The target is a Cro-like repressor, or possibly one domain of it: MCTSQVTFDYCKLRGRIVEKFGSQRAFADALKTSENQVSYKLNNKKKFEDREILHWCELLGIPDRDINLYFFTKSVQNV

The starting binder is an antibody Fv, with each chain numbered sequentially: VH: EVQLVESGGGLVQPGGSLRLSCAASGFTLSRHFMHWVRQAPGKGLEWVGWIIGRFGVTDYADSVKGRFTISADTSKNTAYLQMNSLRAEDTAVYYCARDDHGFSYWGQGTLVTVSS VL: DIQMTQSPSSLSASVGDRVTITCRASQDIIDDLAWYQQKPGKAPKLLIYSASKLHSGVPSRFSGSGSGTDFTLTISSLQPEDFATYYCQQDVTYKWTFGQGTKVEIK

Predicted structure:
């Protein structure tokens, strides 16, 4: 029994972005990417690449021990 | 120069265990998605699983979940594939690969034969 | 899991021919599609990433196109070294999957 549709709950990540940068737009600017690219990740349209996880953690001050809370918390099915 | 070298393949009986190694040079292995991909003789490519060693996060294909474990040793710049409860259908050449906008770096592969 | 289906399974072609291989994903993968070439006894070699971007060192006769669920690899003028098996692969989720392969043989 294995579902093929896995999504992640990015509520903590979204909150951290607002806390550190004030908005997704400001954060996208700091990443030197578009707000659409940030939205693809936060809306489960694309996975994070390894370099993205590392870079986002540096900018957001996320320590390695918290990676699962921010990037790998699976969603409840009805969200 | 980026290099990946697999080792540890060989002949093993069904139900047995084997540990493969993927030694990396030219980059820090633990900072990347490192993958294991296998290819049964005369067949296509099958993704087995990945690790990002810095975080200790892994995932596996359903066909191997519960039997295979991927790990990394940062001090040796090496990833491992521990294979348990081996079956004949696990017979394949096993590659490790680095994910960098697609699998741009591959090792030479190591053959695992599961035969009674 | 996202299933990747290649067509055709094999083809025969002559040097100089234009060759087209297709790949269909079972769900929208946007543009996160890679193509690989593999010769017997060798590891696969990355050709195309992000559906259409040529990997470093790959000849310009290779091109990729498509988005969403339907993707194409084109070899504009087949060369002797291009006889190989080609695989597509989705790169949109944390569970990577490959197509079953397309063998390109000399006619």

The target site combines hydrophobic residues (Phe8, Tyr40, Ile53, Leu54, Ile67, Phe72), a basic loop (Lys45 to Lys47) and acids (Glu49, Asp50, Asp64). All structures and binding effects here are model predictions, not experimental findings. Each round mutates the template, the best design so far.

Round 1. What does heavy-chain p.Arg54Phe + p.Asp99Leu + light-chain p.Ile30Gly + p.Tyr94Ser do?

Result: The variant greatly underperforms in silico and cannot be placed reliably. It gives up heavy-chain Arg54's salt bridge to target Asp64 and shrinks two light-chain packing residues, including Tyr94, which lay against target Phe8, Lys47 and Phe72. Any of these losses could contribute.

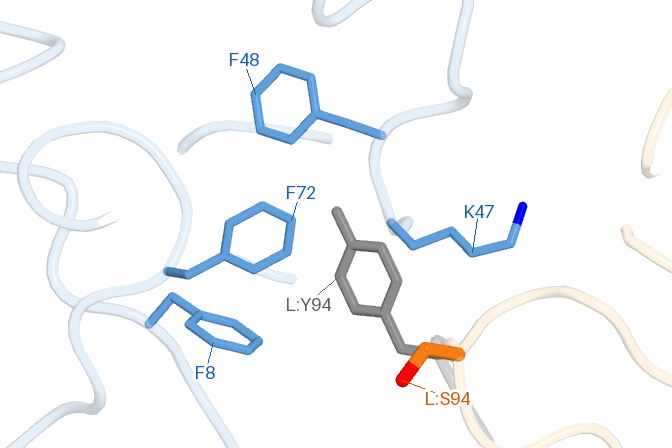
Light-chain p.Tyr94Ser overlaid on the earlier pose near target Phe8, Lys47 and Phe72, with the old side chain gray, the new orange and the target blue. Here and below, any dashes link polar atoms that lie close in one sampled model; some don't hold up in repeat predictions, and the text doesn't count them.

Round 2. How does light-chain p.Asp91Glu + p.Val92Trp fare?

Result: The modelled interaction gets much weaker. Both CDR-L3 positions lose their bonds to target Lys47, although Trp92 packs against target Lys45 and Lys46. Keeping the charge is evidently not enough.

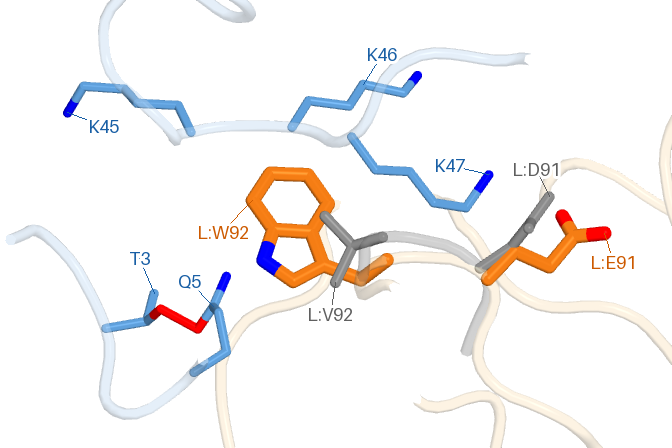
Light-chain p.Asp91Glu + p.Val92Trp beside target Lys45, Lys46 and Lys47.

Round 3. What follows from heavy-chain p.Ile52Val + p.Arg54Lys + p.Phe55Asp + light-chain p.Lys95Arg?

Result: Binding is predicted to weaken sharply, and no dependable pose emerges. Heavy-chain Phe55 in CDR-H2 covered target Ile53, Leu54 and Ile67. An aspartate probably suits that greasy patch poorly, especially beside target Asp64.

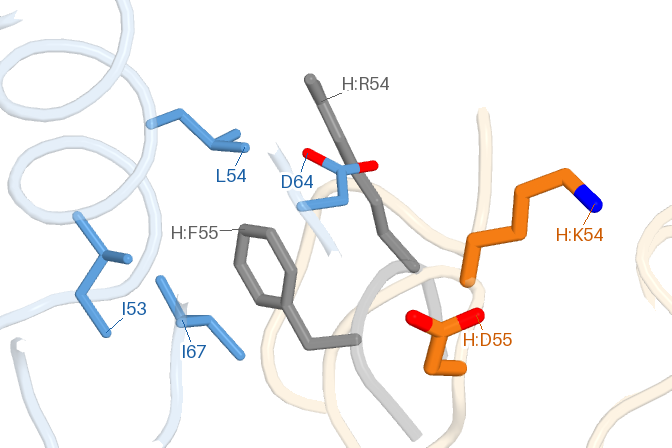
Heavy-chain p.Arg54Lys + p.Phe55Asp overlaid on the earlier pose near target Ile53, Leu54, Asp64 and Ile67.

Round 4. What about light-chain p.Ile30Phe + p.Lys53Ser?

Result: Predicted binding is essentially unchanged, so the template stays. In CDR-L1, Phe30 retains isoleucine's contacts with target Tyr40 and Lys46 but drops Lys45. Light-chain position 53 makes no lasting contact either way.

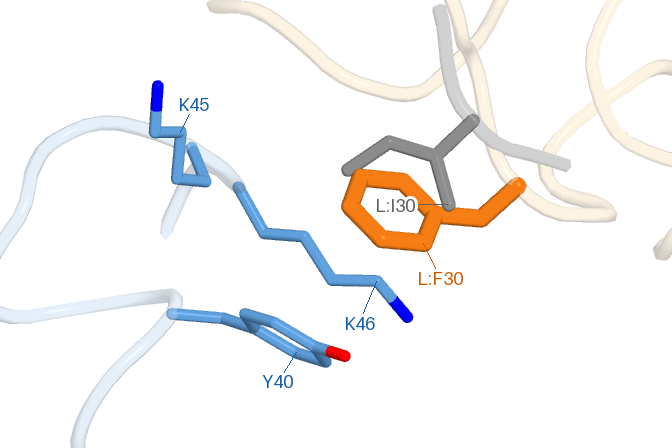
Light-chain p.Ile30Phe beside target Tyr40, Lys45 and Lys46.

Round 5. How does heavy-chain p.Asp99Arg + light-chain p.Asp91Arg compare?

Result: It is far less likely to bind, by the model. Both arginines pair with target Glu49, and heavy-chain Arg99 also with Asp50, but the pose shifts and the light-chain salt bridge to target Lys47 disappears. New ion pairs do not guarantee a better fit.

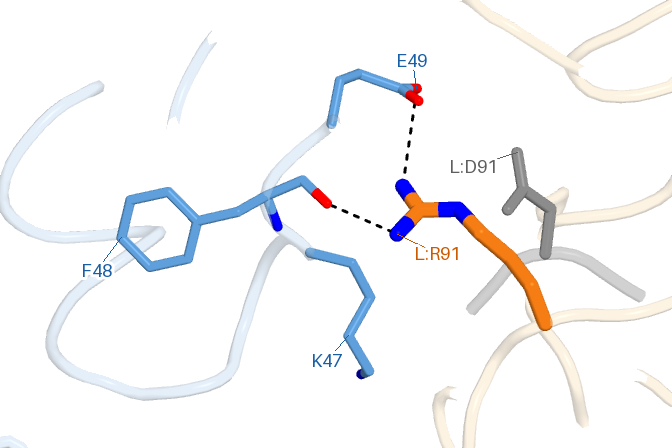
Light-chain p.Asp91Arg near target Lys47, Phe48 and Glu49, with the old binder overlaid on the new pose.

Round 6. What happens with heavy-chain p.Phe33Lys + p.Phe55Met?

Result: The pair is expected to reduce affinity. In a shifted pose, heavy-chain Lys33 trades packing for a salt bridge to target Asp50, while Met55 leaves target Ile53 and Leu54 for Phe72, keeping Ile67. Flexible side chains may cover this surface less well than rings.

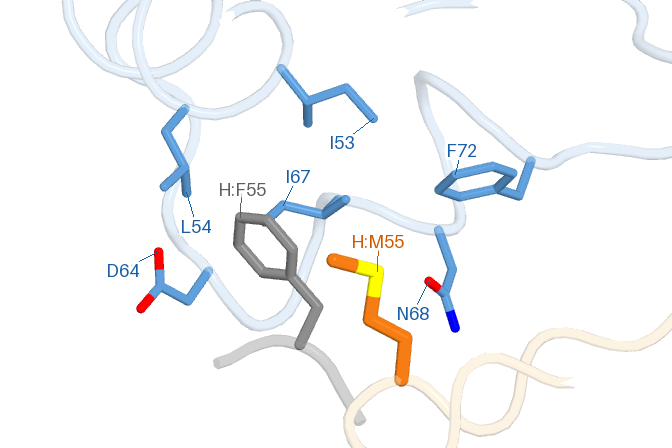
Heavy-chain p.Phe55Met near target Ile53, Leu54, Ile67 and Phe72.

Round 7. Where does heavy-chain p.Asp59Leu + light-chain p.Ile30Phe lead?

Result: It outperforms in silico and becomes the template. Heavy-chain Leu59 reaches target Val6, where the aspartate had no stable partner. Light-chain Phe30 behaves as in round 4, which points to the leucine's hydrophobic contact, though neither mutation is tested alone.

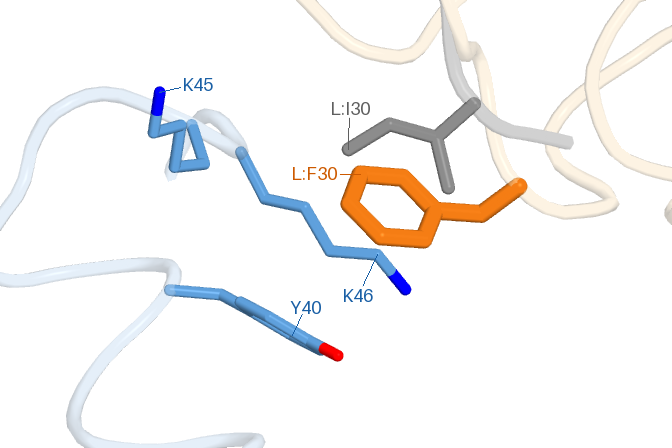
Light-chain p.Ile30Phe with target Tyr40, Lys45 and Lys46.

Round 8. What is the effect of heavy-chain p.Ile52His + p.Val57Ala?

Result: The modelled interaction gets stronger, and both mutations carry forward. Heavy-chain His52 only grazes target Asp50, which isoleucine pressed against, and Ala57 still meets target Phe72. Heavy-chain Trp50 gains target Phe8 and heavy-chain Phe55 gains target Asp50, although the Val6 contact goes. The changes may let neighbouring rings settle closer.

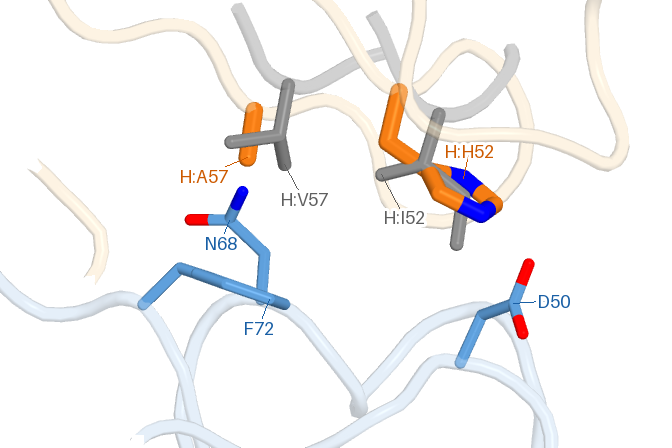
Heavy-chain p.Ile52His + p.Val57Ala near target Asp50, Asn68 and Phe72.

Round 9. How does heavy-chain p.Phe33Ser + p.Arg54His perform?

Result: Predicted binding weakens, with both positions disengaging. Heavy-chain Ser33 lacks the ring that met target Asp50 and Phe72. Heavy-chain His54, shorter than arginine and mostly neutral, loses target Leu54 and the Asp64 salt bridge.

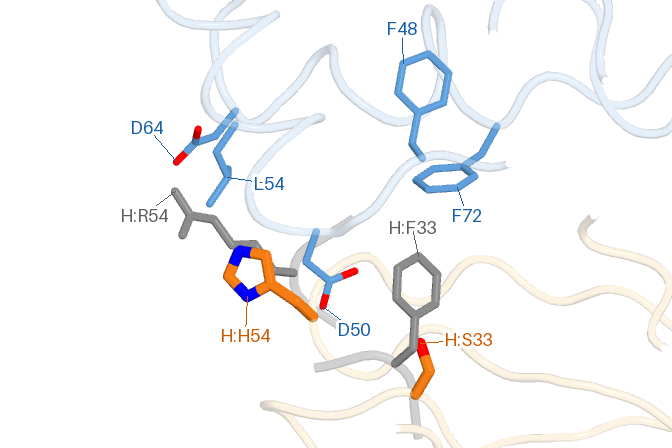
Heavy-chain p.Phe33Ser + p.Arg54His near target Asp50, Leu54, Asp64 and Phe72.

Round 10. What comes of light-chain p.Asp32Ala + p.Asp91Leu?

Result: This variant underperforms in silico. Light-chain Ala32 cannot keep the salt bridge to target Lys46, and Leu91 loses a backbone hydrogen bond to target Lys47. Removing two acids probably weakens attraction to the basic loop.

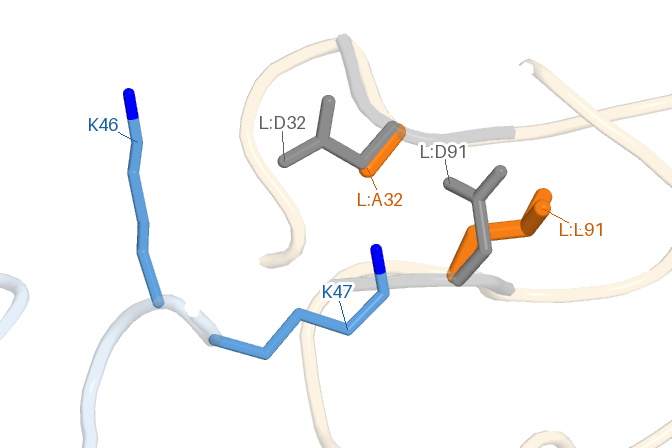
Light-chain p.Asp32Ala + p.Asp91Leu beside target Lys46 and Lys47.

Round 11. What about heavy-chain p.Phe33His + p.Phe55Lys + p.Leu59Tyr + light-chain p.Tyr94Met?

Result: Expected affinity falls steeply, and the pose becomes uncertain. Three aromatic residues that shared target Phe72 are replaced at once, which plausibly dismantles the hydrophobic centre. Their individual effects cannot be separated.

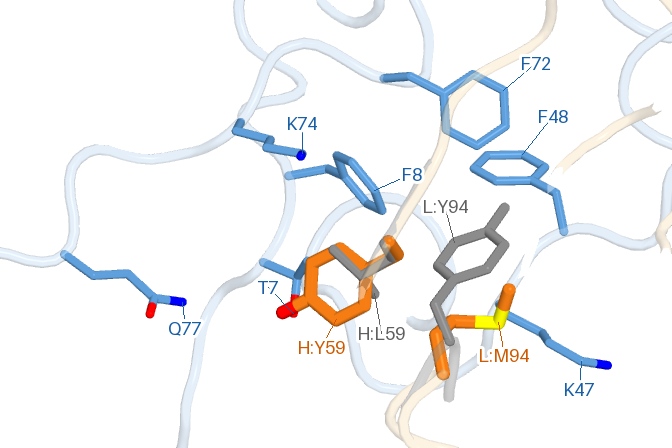
Heavy-chain p.Leu59Tyr + light-chain p.Tyr94Met overlaid on the earlier pose near target Thr7, Phe8, Lys47 and Phe72.

Round 12. What does heavy-chain p.Gly56Arg + light-chain p.His55Gln + p.Tyr94Trp + p.Trp96Leu do?

Result: The set is expected to enhance affinity and becomes the template. Light-chain Trp94 keeps tyrosine's packing partners, now rests against target Phe48 instead of bonding to its backbone, and hydrogen-bonds to target Tyr10. Light-chain Leu96 and Asp91 loosen their hold on target Lys47, which pairs with heavy-chain Asp99. Heavy-chain Arg56 retains glycine's backbone bond to target Asn68, and light-chain Gln55 stays clear. The broader ring and new salt bridge are plausible contributors.

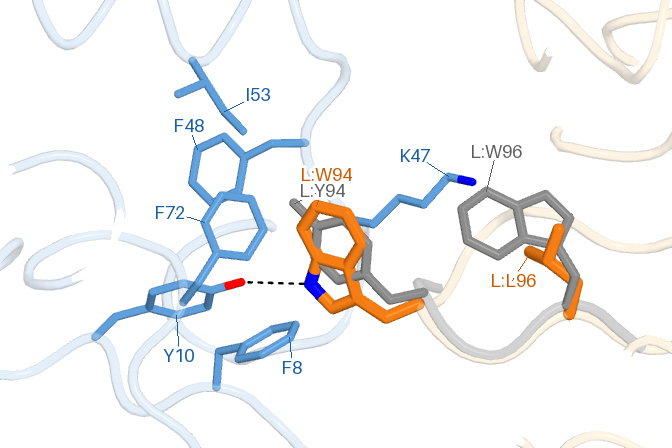
Light-chain p.Tyr94Trp + p.Trp96Leu near target Phe8, Tyr10, Lys47, Phe48 and Phe72.

Round 13. How does heavy-chain p.Arg56His + light-chain p.Phe30Trp fare?

Result: By the model, it is less likely to bind. Light-chain Trp30 adds no partners beyond target Tyr40 and Lys46. Heavy-chain His56 loses target Asn68, and its neighbours slip from target Asp50, Ile53 and Leu54, suggesting that CDR-H2 sits less snugly.

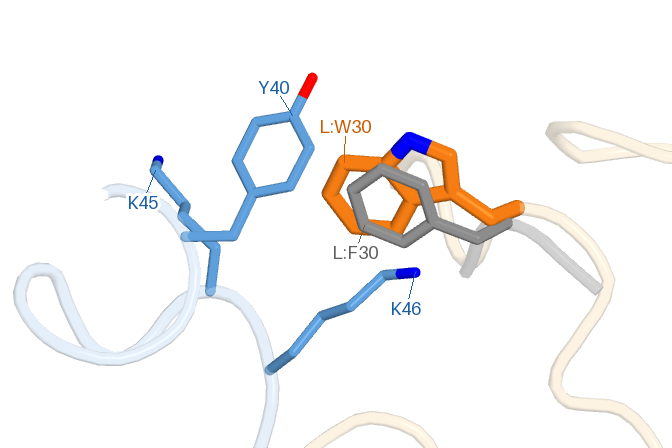
Light-chain p.Phe30Trp beside target Tyr40, Lys45 and Lys46.

Round 14. What follows from heavy-chain p.Arg56Gly + p.Leu59Ile + light-chain p.Val92Met + p.Lys95Thr?

Result: The modelled interaction gets weaker. Heavy-chain Ile59 picks up target Thr7 and Phe8, and light-chain Met92 adds target Lys45, but the CDR-H2 losses of round 13 recur. Arginine may steady that loop, although glycine bonded to target Asn68 in an earlier template.

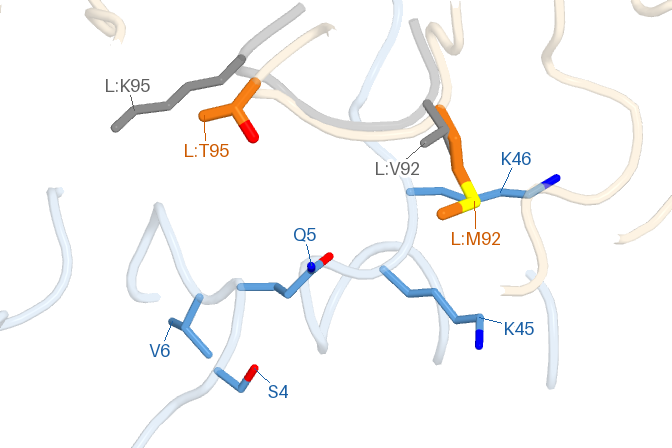
Light-chain p.Val92Met + p.Lys95Thr near target Ser4, Lys45 and Lys46.

Round 15. What happens with heavy-chain p.Arg54Lys + p.Ala57Gly + light-chain p.Asp91Thr + p.Val92Phe?

Result: It underperforms badly in silico. Heavy-chain Lys54 keeps target Asp64 but loses Leu54, Gly57 scarcely reaches target Phe72, and the loop's backbone bonds to target Asn68 vanish. Light-chain Phe92 adds target Lys45, while Thr91 removes an acid near Lys47. Several modest losses may accumulate.

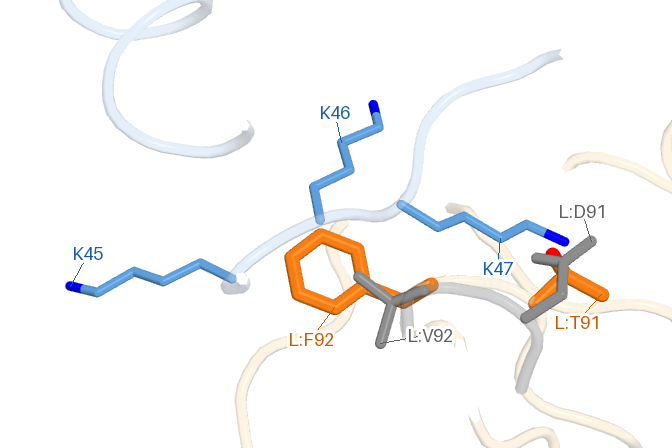
Light-chain p.Asp91Thr + p.Val92Phe beside target Lys45, Lys46 and Lys47.

Round 16. How does heavy-chain p.Arg31Pro + p.Phe55Asn + p.Arg56Lys + p.Asp99Asn compare?

Result: These mutations are predicted to weaken binding greatly. Heavy-chain Asn55 keeps the backbone bond to target Asn68 but abandons Ile53, Leu54 and Ile67, probably being too small and polar. Heavy-chain Lys56 disengages, and neutral Asn99 surrenders the salt bridge to target Lys47 to light-chain Asp91.

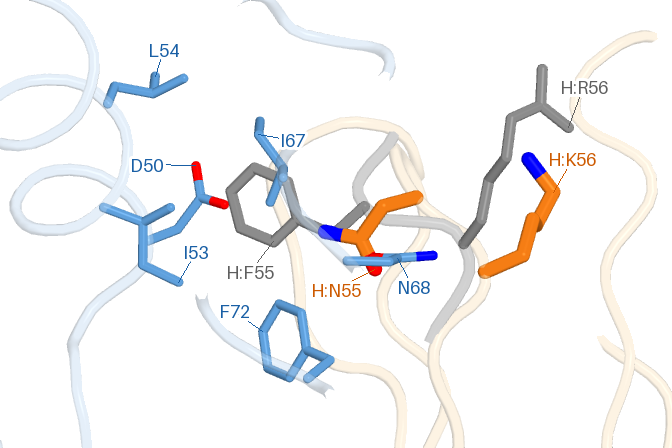
Heavy-chain p.Phe55Asn + p.Arg56Lys near target Ile53, Leu54, Ile67 and Asn68.

The best design comes from round 12 and far outperforms the start in silico, with a confidently modelled interface. It carries heavy-chain p.Ile52His + p.Gly56Arg + p.Val57Ala + p.Asp59Leu + light-chain p.Ile30Phe + p.His55Gln + p.Tyr94Trp + p.Trp96Leu.

Its sequence is: VH: EVQLVESGGGLVQPGGSLRLSCAASGFTLSRHFMHWVRQAPGKGLEWVGWIHGRFRATLYADSVKGRFTISADTSKNTAYLQMNSLRAEDTAVYYCARDDHGFSYWGQGTLVTVSS VL: DIQMTQSPSSLSASVGDRVTITCRASQDIFDDLAWYQQKPGKAPKLLIYSASKLQSGVPSRFSGSGSGTDFTLTISSLQPEDFATYYCQQDVTWKLTFGQGTKVEIK

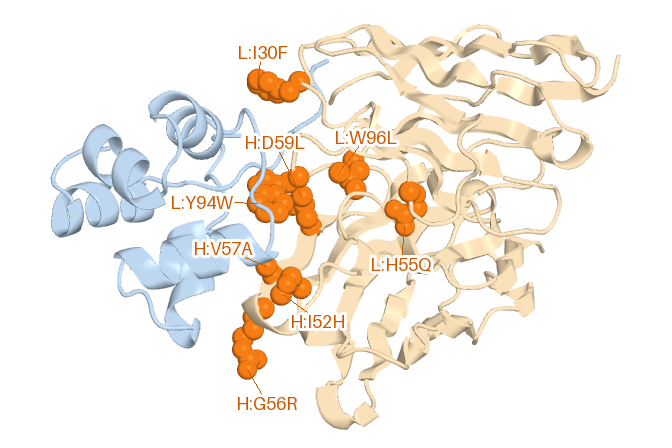
The final complex, with the target pale blue, the binder pale orange and side chains differing from the start as orange spheres.

Against this target, the predictions favor aromatic cover: heavy-chain Phe55 over target Ile53, Leu54 and Ile67, heavy-chain Trp50 and light-chain Trp94 around target Phe8 and Phe72, and heavy-chain Phe33 against target Asp50. Small heavy-chain Ala57 suffices beside target Phe72, and light-chain position 30 accepts isoleucine or phenylalanine at target Tyr40.

They also favor matched charges and intact backbone bonds. Heavy-chain Arg54 pairs with target Asp64, light-chain Asp32 with target Lys46, and heavy-chain Asp99 with target Lys47. Backbone bonds join heavy-chain Phe55 and Arg56 to target Asn68, and light-chain Val92 to target Lys47.

Although the mutations come in groups, the predictions argue against polar or flexible replacements for heavy-chain Phe33 and Phe55, enlarging light-chain Val92, and neutralizing or reversing the acids that face the target's lysine loop.